# Fitting a helical minibinder to a HEAT repeat protein

The binder covers a largely helical surface on its target, a HEAT repeat domain-containing protein from Gammaproteobacteria. One part of this surface is rich in aromatic side chains and adjoins the target's C-terminal loop. Another presents a phenylalanine and a leucine among acidic residues.

Target sequence: MNAQEFAEVVELLKSKDAMTYEDGYFSLLGNVDRYLAELVALMQAEAEPSMRGKYIELLGDCSTKEVIPILEAELSSSHREVRFWAYSQLAHNDHPEAKEISRKYKEDNPNEDWY

Starting binder, 71 residues: SMSKAELHEKFGEVSAKVRQKVHVYNAIADQIKETSDGEKLAELEAQKAEAKKEYRAAQAELDEIVDLLLA

The two are predicted to dock like this:
């Protein structure tokens, strides 16, 4: 996937049509490691909580530990949906370090309404 | 109805299923790139279409779980 193809696929992700969004999402899902820096920048620039959450969902597919501190930072969001996606992607990450962060978060924040 | 704890466990299971179904789809897509036999290509395209239906179904299941968790 080249840079032009990546930009086109990211535009699909912004669609309100569920089938178009899904095409964009699944095109990126196998490419997260390759475009990690670009996807992190898009997530960090996104002010709308629902769309920021979609980027966080994608970032959970990253295979390297590099994503873990990025997801951890989103646990401090003022937006419930952003915190939900950060927690969920850490809790279900393959790396034990990410699972430990989510375990401690649940211990420190027992009143979140998704557990 | 499922508890939040049960829904979150299901979230993990269905999330993994989505990724696995997308992996299957991508593997078929890669195999198509290396195939020149027309009969085999037709079989692979049918398998790819089925794999796409499967990952879309898994994603719809995940979306419902997320909606319930955030309700």
């Amino acid at each position: 996937m080249n840079a032009q193809e990546f930009a086109e696929v990211v535009e699909l992700l912004k669609s309100k049509d569920a089938m178009t969004y899904e095409d964009g999402y699944f095109s990126l899902l196998g490419n997260v490691d390759r475009y990690l820096a670009e996807l992190v920048a898009l997530m960090q620039a996104e002010a709308e909580p629902s769309m920021r959450g979609k980027y966080i969902e994608l970032l959970g597919d990253c295979s390297t530990k590099e994503v873990i501190p990025i997801l951890e930072a989103e646990l401090s969001s003022s937006h419930r949906e952003v915190r939900f996606w950060a927690y969920s992607q850490l809790a279900h990450n393959d790396h034990p370090e990410a699972k430990e962060i989510s375990r401690k978060y649940k211990e420190d924040n027992p009143n979140e309404d998704w557990y | 109805s499922m508890s939040k704890a049960e829904l979150h466990e299901k979230f993990g299971e269905v999330s993994a299923k989505v990724r696995q179904k997308v992996h299957v789809y991508n593997a078929i897509a890669d195999q198509i790139k290396e195939t020149s036999d027309g009969e085999k290509l037709a079989e692979l395209e049918a398998q790819k279409a089925e794999a796409k239906k499967e990952y879309r179904a898994a994603q719809a299941e995940l979306d419902e779980i997320v909606d319930l968790l955030l309700a």

The binder meets this surface with two helices. Each mutant carries one swap in the template, meaning the best design so far. All structures and binding effects described here are predicted by computation rather than measured in a laboratory.

## 1. V22M

V22M, in helix 1, makes the design less likely to bind, by the model. Valine rests against target F26 and L29, whereas methionine keeps only L29. The longer side chain may fit poorly in this space, and the template keeps valine.

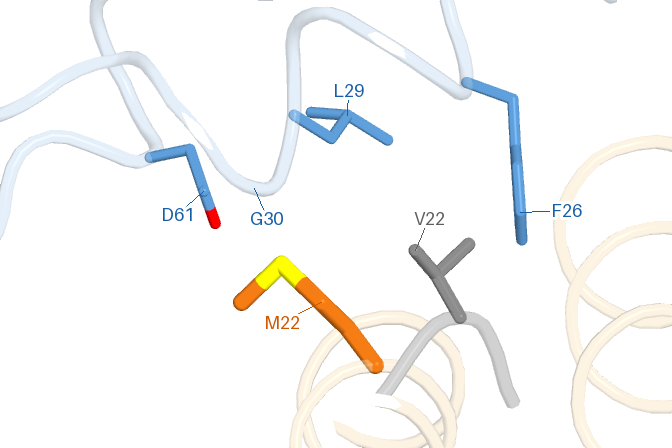
V22M beside target F26, L29, G30 and D61, with the old side chain gray, the new one orange and target residues blue. Only one of the repeated predictions is pictured each time, with dashes for its possible hydrogen bonds; the description keeps to bonds found in a majority of the models.

## 2. H8Q

With H8Q, the model finds binding more likely. This helix 1 histidine lies against target Y87, S88 and H92, hydrogen bonding to the last two. Glutamine gives up the packing but keeps the bonds and adds one to the backbone of target W114. A neutral amide reaching that loop plausibly explains the gain, and H8Q joins the template.

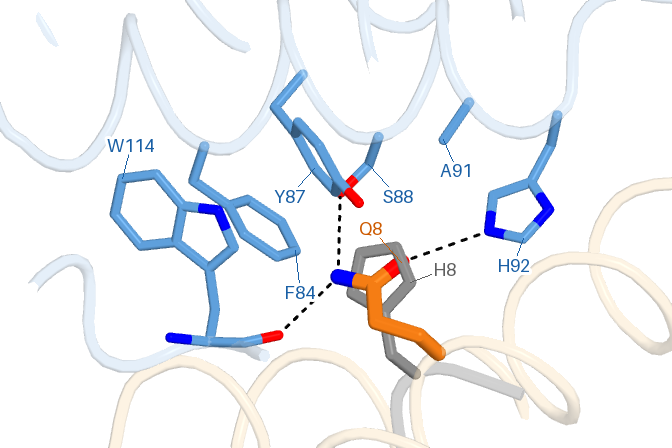
H8Q among target Y87, S88, H92 and W114.

## 3. L70F

The L70F mutant, altered near the end of helix 2, is predicted to be less likely to bind. Phenylalanine retains leucine's backbone hydrogen bond to target R80 and its contact with F84, and also leans on R80 and E81. However, binder Q8 loses its bond to target S88, and binder K4 its packing against target D113. Leucine stays.

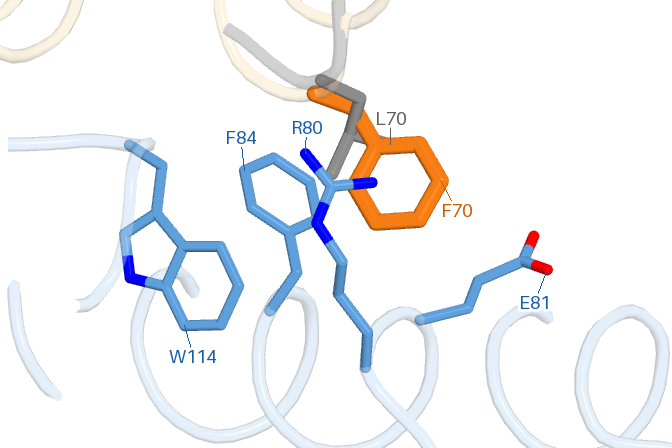
L70F near target R80, E81 and F84.

## 4. K4V

K4V lowers the modelled likelihood of binding. Lysine, early in helix 1, lies along target D113, W114 and Y115 and hydrogen bonds to the D113 backbone. Valine still touches the aromatic residues, but its short, nonpolar side chain cannot supply that bond, a likely reason for the decline. The swap is dropped.

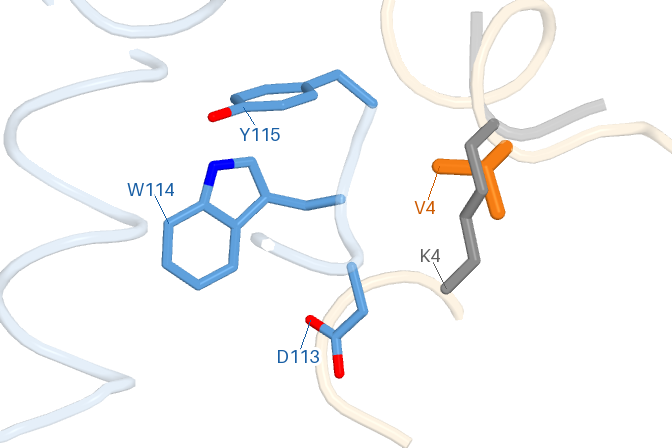
K4V beside target D113, W114 and Y115.

## 5. V22F

By the model, V22F is far less likely to bind and is not kept. The ring adds target G30 to valine's contacts with F26 and L29. Elsewhere, binder Y25 and K52 move onto target F26 while binder Q59 leaves it. Together with the methionine result, this suggests that bulk here disturbs how the helices sit.

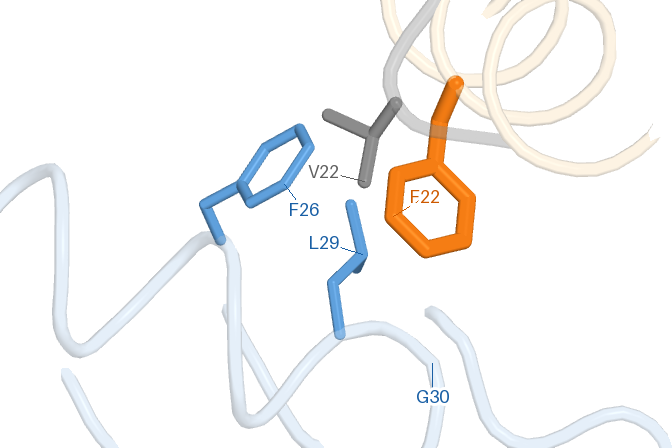
V22F with target F26, L29 and G30.

## 6. Q8E

Binding becomes far less likely in the model with Q8E. Glutamate forms a salt bridge with target K106 and touches Y115, but abandons the hydrogen bonds to S88, H92 and W114. Although similar to glutamine in shape, its charged side chain cannot donate a hydrogen bond, which may matter here. Glutamine remains.

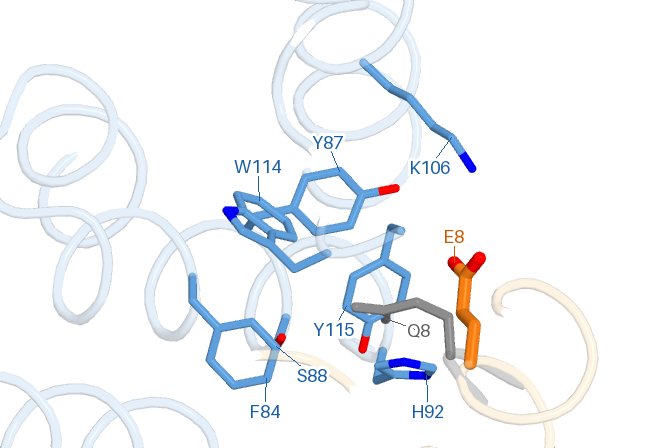
Q8E among target S88, H92, K106, W114 and Y115.

## 7. Y55L

Y55L, in helix 2, is more likely to bind, by the model, and becomes the template. Both side chains contact target F26. With leucine, binder Q59 gains a hydrogen bond to target E57, and binder R56 settles against target E22 while leaving M19 and D23. The smaller residue may let the helix seat better, even though binder D63 now approaches the like-charged target E57.

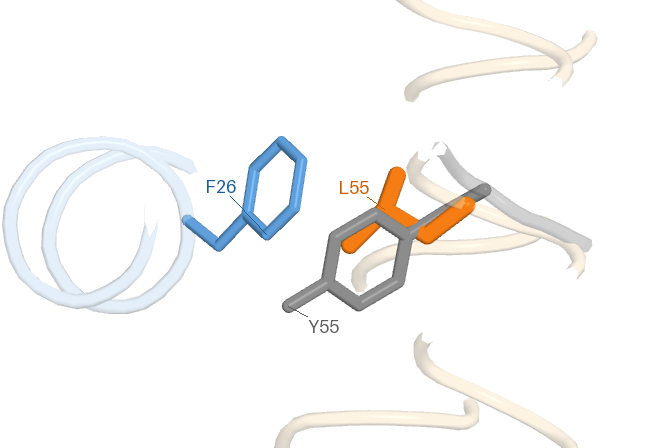
Y55L against target F26.

## 8. L70F

On the template that now carries L55, L70F again makes predicted binding less likely. The ring adds the same packing against target R80 and E81, while hydrogen bonds vanish from binder Q8 to target S88 and from binder Q59 to target E57. More local contact need not improve the whole interface, and leucine is retained.

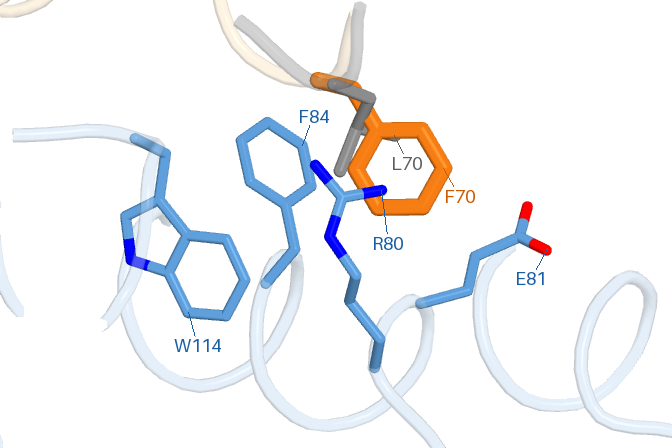
L70F with target R80, E81, F84 and W114.

## 9. K52R

K52R leaves the modelled likelihood of binding about the same. Lysine in helix 2 forms a salt bridge with target D23, and arginine reaches E22 as well. Either positive side chain seems adequate for this acidic patch, so the template is unchanged.

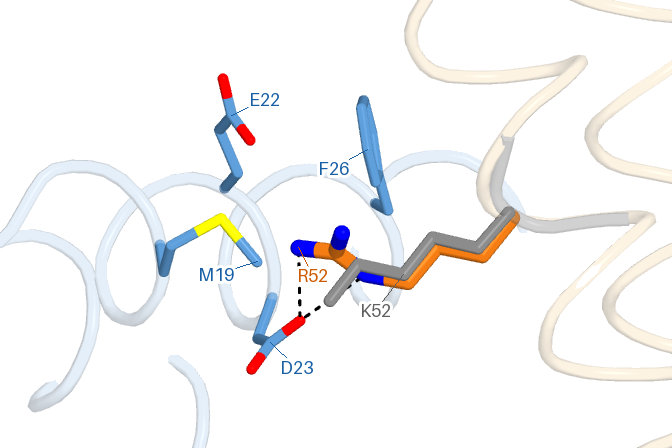
K52R facing target E22, D23 and F26.

## 10. L70A

The model rates L70A less likely to bind, and the swap is set aside. Alanine preserves the backbone bond to target R80 and still touches F84, but binder Q8 loses its bond to target S88. A methyl group probably covers the F84 ring less well than leucine does.

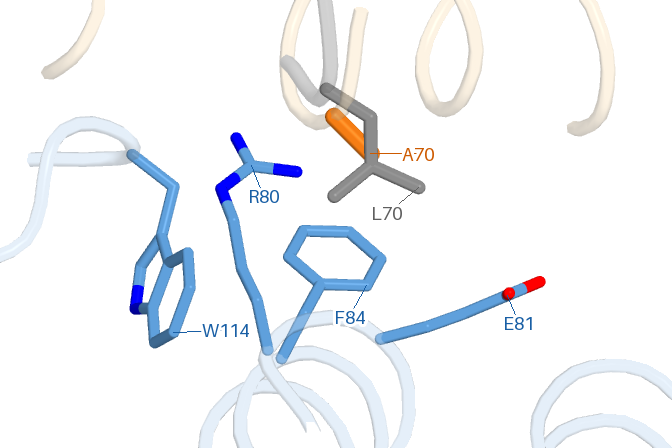
L70A beside target R80 and F84.

## 11. K4E

Reversing a charge with K4E makes binding less likely, by the model. Glutamate pairs with target K106 and still touches W114, but loses the D113 backbone bond and sits near that residue's negative charge. Binder Q8 also loses its bond to target W114. The loop appears to prefer lysine, which stays.

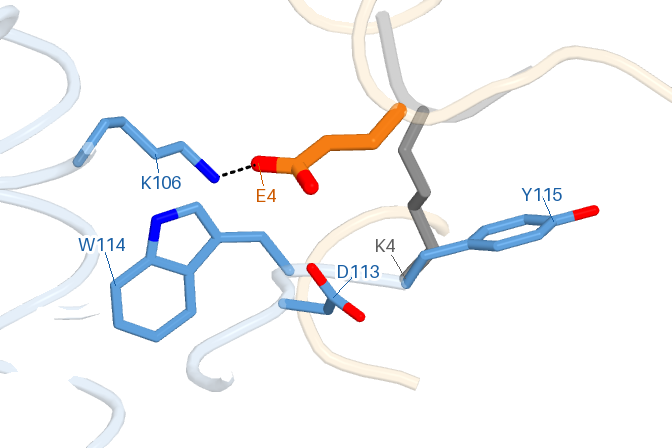
K4E near target K106, D113, W114 and Y115.

## 12. Q8Y

Q8Y yields a design predicted to be less likely to bind. Tyrosine nestles among target F84, Y87, H92 and W114 and hydrogen bonds to S88, but forfeits the bonds to H92 and the W114 backbone. Aromatic packing seems a poor substitute for those polar links, and the template keeps glutamine.

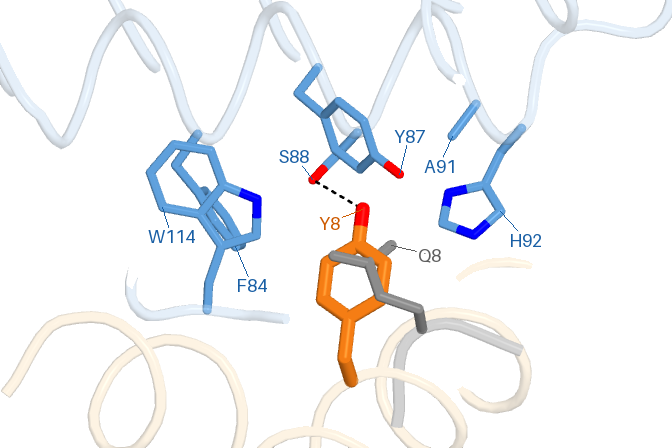
Q8Y among target F84, Y87, S88, H92 and W114.

## 13. L69I

L69I, late in helix 2, reduces the computed chance of binding and is discarded. Both isomers touch target F84 and W114, so the local contacts do not explain the result. Branching nearer the backbone may shift the binder, since its K4 loses the bond to target D113 and its R19 leaves target D61.

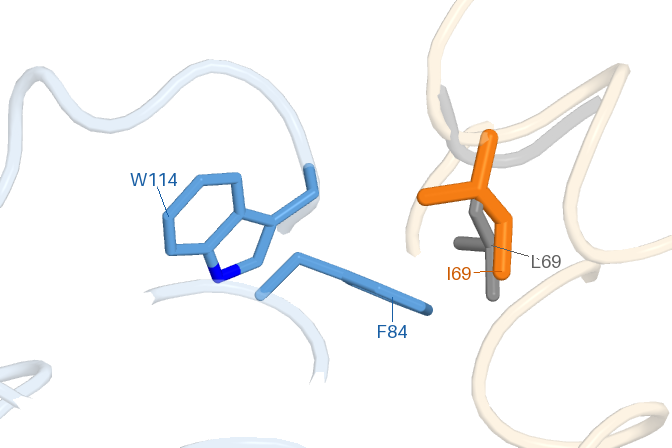
L69I with target F84 and W114.

## 14. Q8N

The Q8N mutant is about as likely to bind as the template, by the model. The shorter amide loses the side-chain bonds to target S88 and H92, but still bonds to the W114 backbone and, through its own backbone, to H92. These surviving links may be the ones that matter most. Glutamine is carried forward.

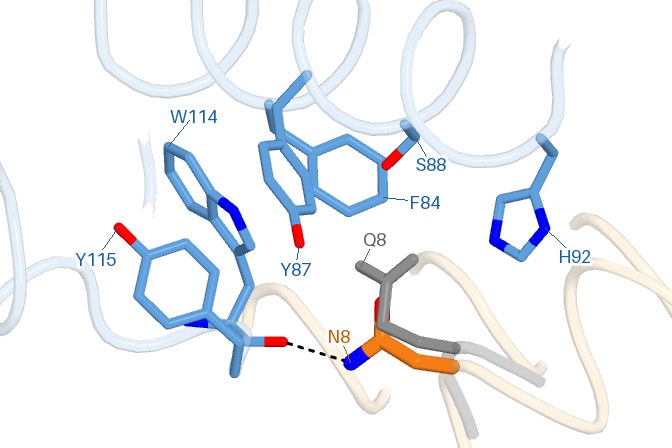
Q8N near target S88, H92 and W114.

## 15. K33R

K33R makes little difference to the predicted likelihood of binding. Neither residue holds a lasting contact with the target from this helix 1 position, which fits the outcome. Binder K52 gains a contact with target F26, but the swap is not adopted.

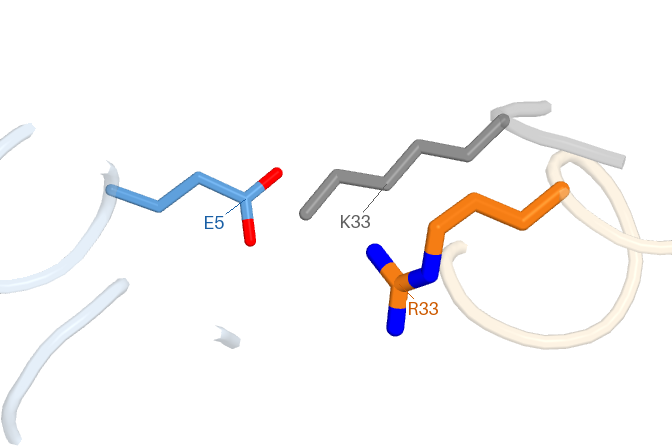
K33R shown with target E5.

## 16. Q59W

With Q59W, the design is less likely to bind in the model. Tryptophan spreads from helix 2 across target Y21, E22, Y25 and F26, but loses glutamine's hydrogen bond to E57. The missing bond or the added bulk may outweigh the wider packing, and glutamine stays.

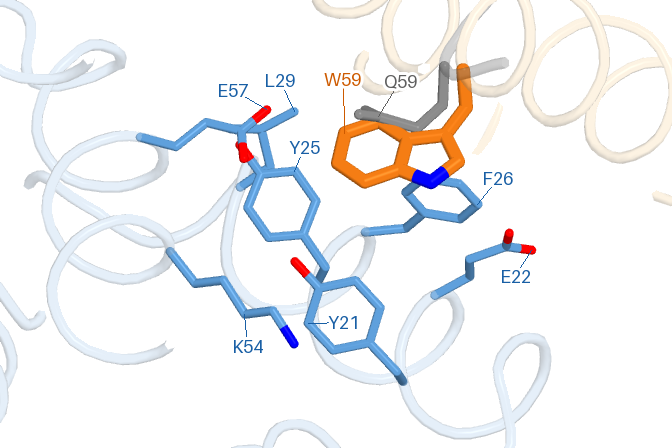
Q59W among target Y21, E22, Y25, F26 and E57.

## 17. L70W

L70W is less likely to bind, by the model, so leucine remains. Like phenylalanine, tryptophan adds packing against target R80 and E81 while binder Q8 loses its bond to target S88. Q8N tolerates losing that bond, so it is unlikely to be the whole cause. With both rings and alanine faring worse, position 70 seems to favor leucine's intermediate size.

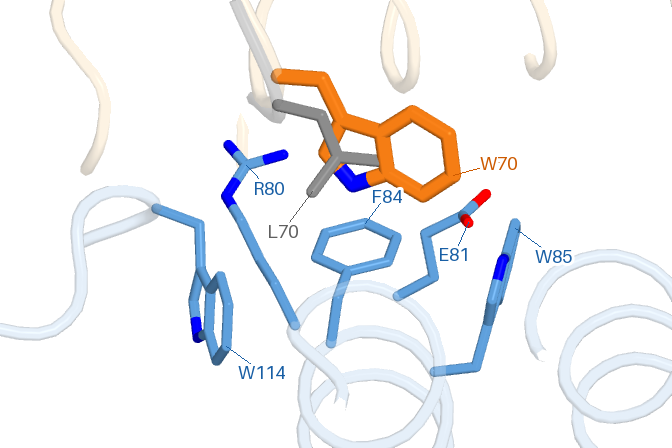
L70W beside target R80, E81, F84 and W85.

## 18. F11D

F11D makes modelled binding far less likely and is rejected. Phenylalanine in helix 1 lies against target W85, S88 and H92. Aspartate instead hydrogen bonds to S88 and H92, and binder Q8 loses its bonds to both. The swap probably removes hydrophobic packing, partly buries a charge and competes with a neighbor.

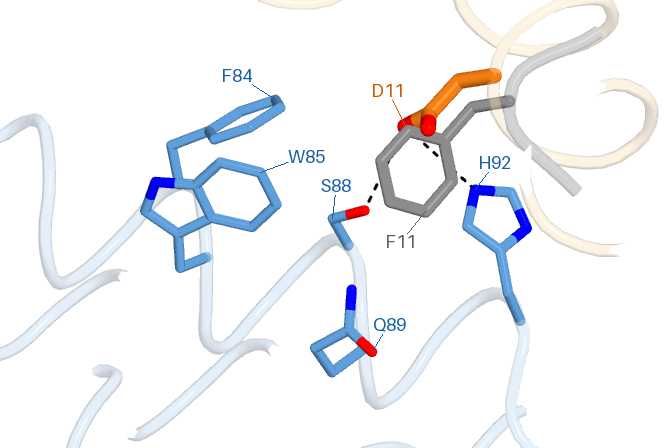
F11D among target F84, W85, S88 and H92.

## 19. V22G

V22G is more likely to bind, by the model, and enters the template. Valine at this stage contacts target L29, which glycine only grazes. Meanwhile, binder H23 gains contact with target G30 and a hydrogen bond to D61, and binder F11 reaches target F84. Glycine usually destabilizes a helix, but removing the side chain may allow a closer approach here.

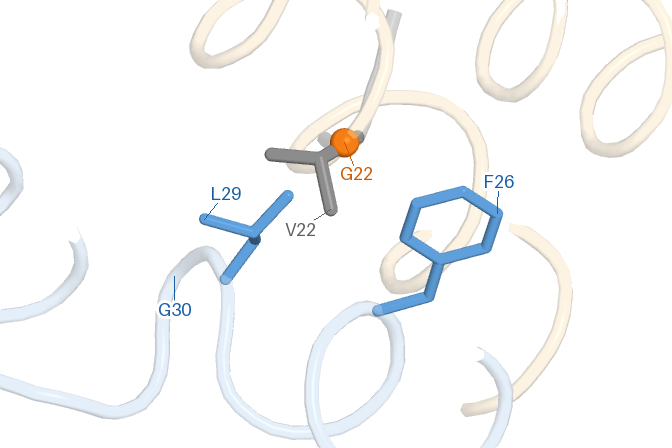
V22G beside target F26, L29 and G30.

## What the target wants from a binder

The best design combines H8Q, Y55L and V22G. By the model, it is far more likely to bind than the starting design, and its interface is predicted with confidence.

Final binder: SMSKAELQEKFGEVSAKVRQKGHVYNAIADQIKETSDGEKLAELEAQKAEAKKELRAAQAELDEIVDLLLA

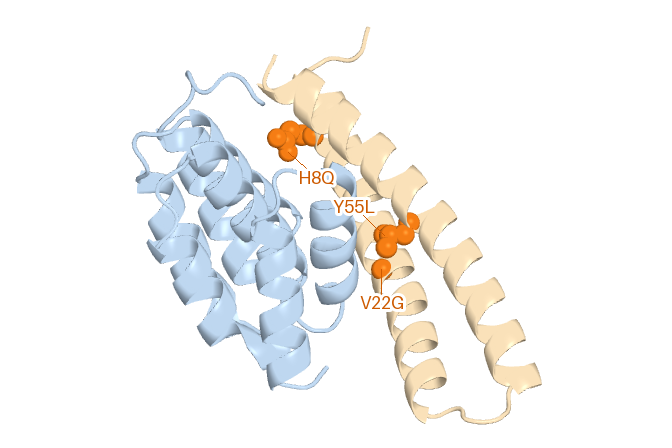
The final complex, with the target pale blue, the binder pale orange and side chains that differ from the start as orange spheres.

At the target's aromatic patch and terminal loop, the predictions favor a binder with lysine at 4, a neutral amide at 8 and phenylalanine at 11. The first two hydrogen bond to the backbone of target D113 and W114, respectively, while the ring covers target F84, W85 and H92. Leucine is preferred at binder positions 69 and 70, which join V66 around target F84.

Near target F26 and L29, the predictions favor less bulk: glycine at binder position 22 and leucine at 55, with binder H23, Y25 and N26 also meeting the surface. The neighboring acidic residues suit lysine or arginine at binder position 52 and glutamine at 59, alongside the salt bridge from binder R56 to target E22.

The predictions disfavor acidic residues at binder positions 4, 8 and 11, valine at 4, isoleucine at 69, large side chains at 22, and the aromatic swaps tried at 8, 59 and 70. Several of these add contacts of their own, so a swap is best judged by what it does to the whole interface.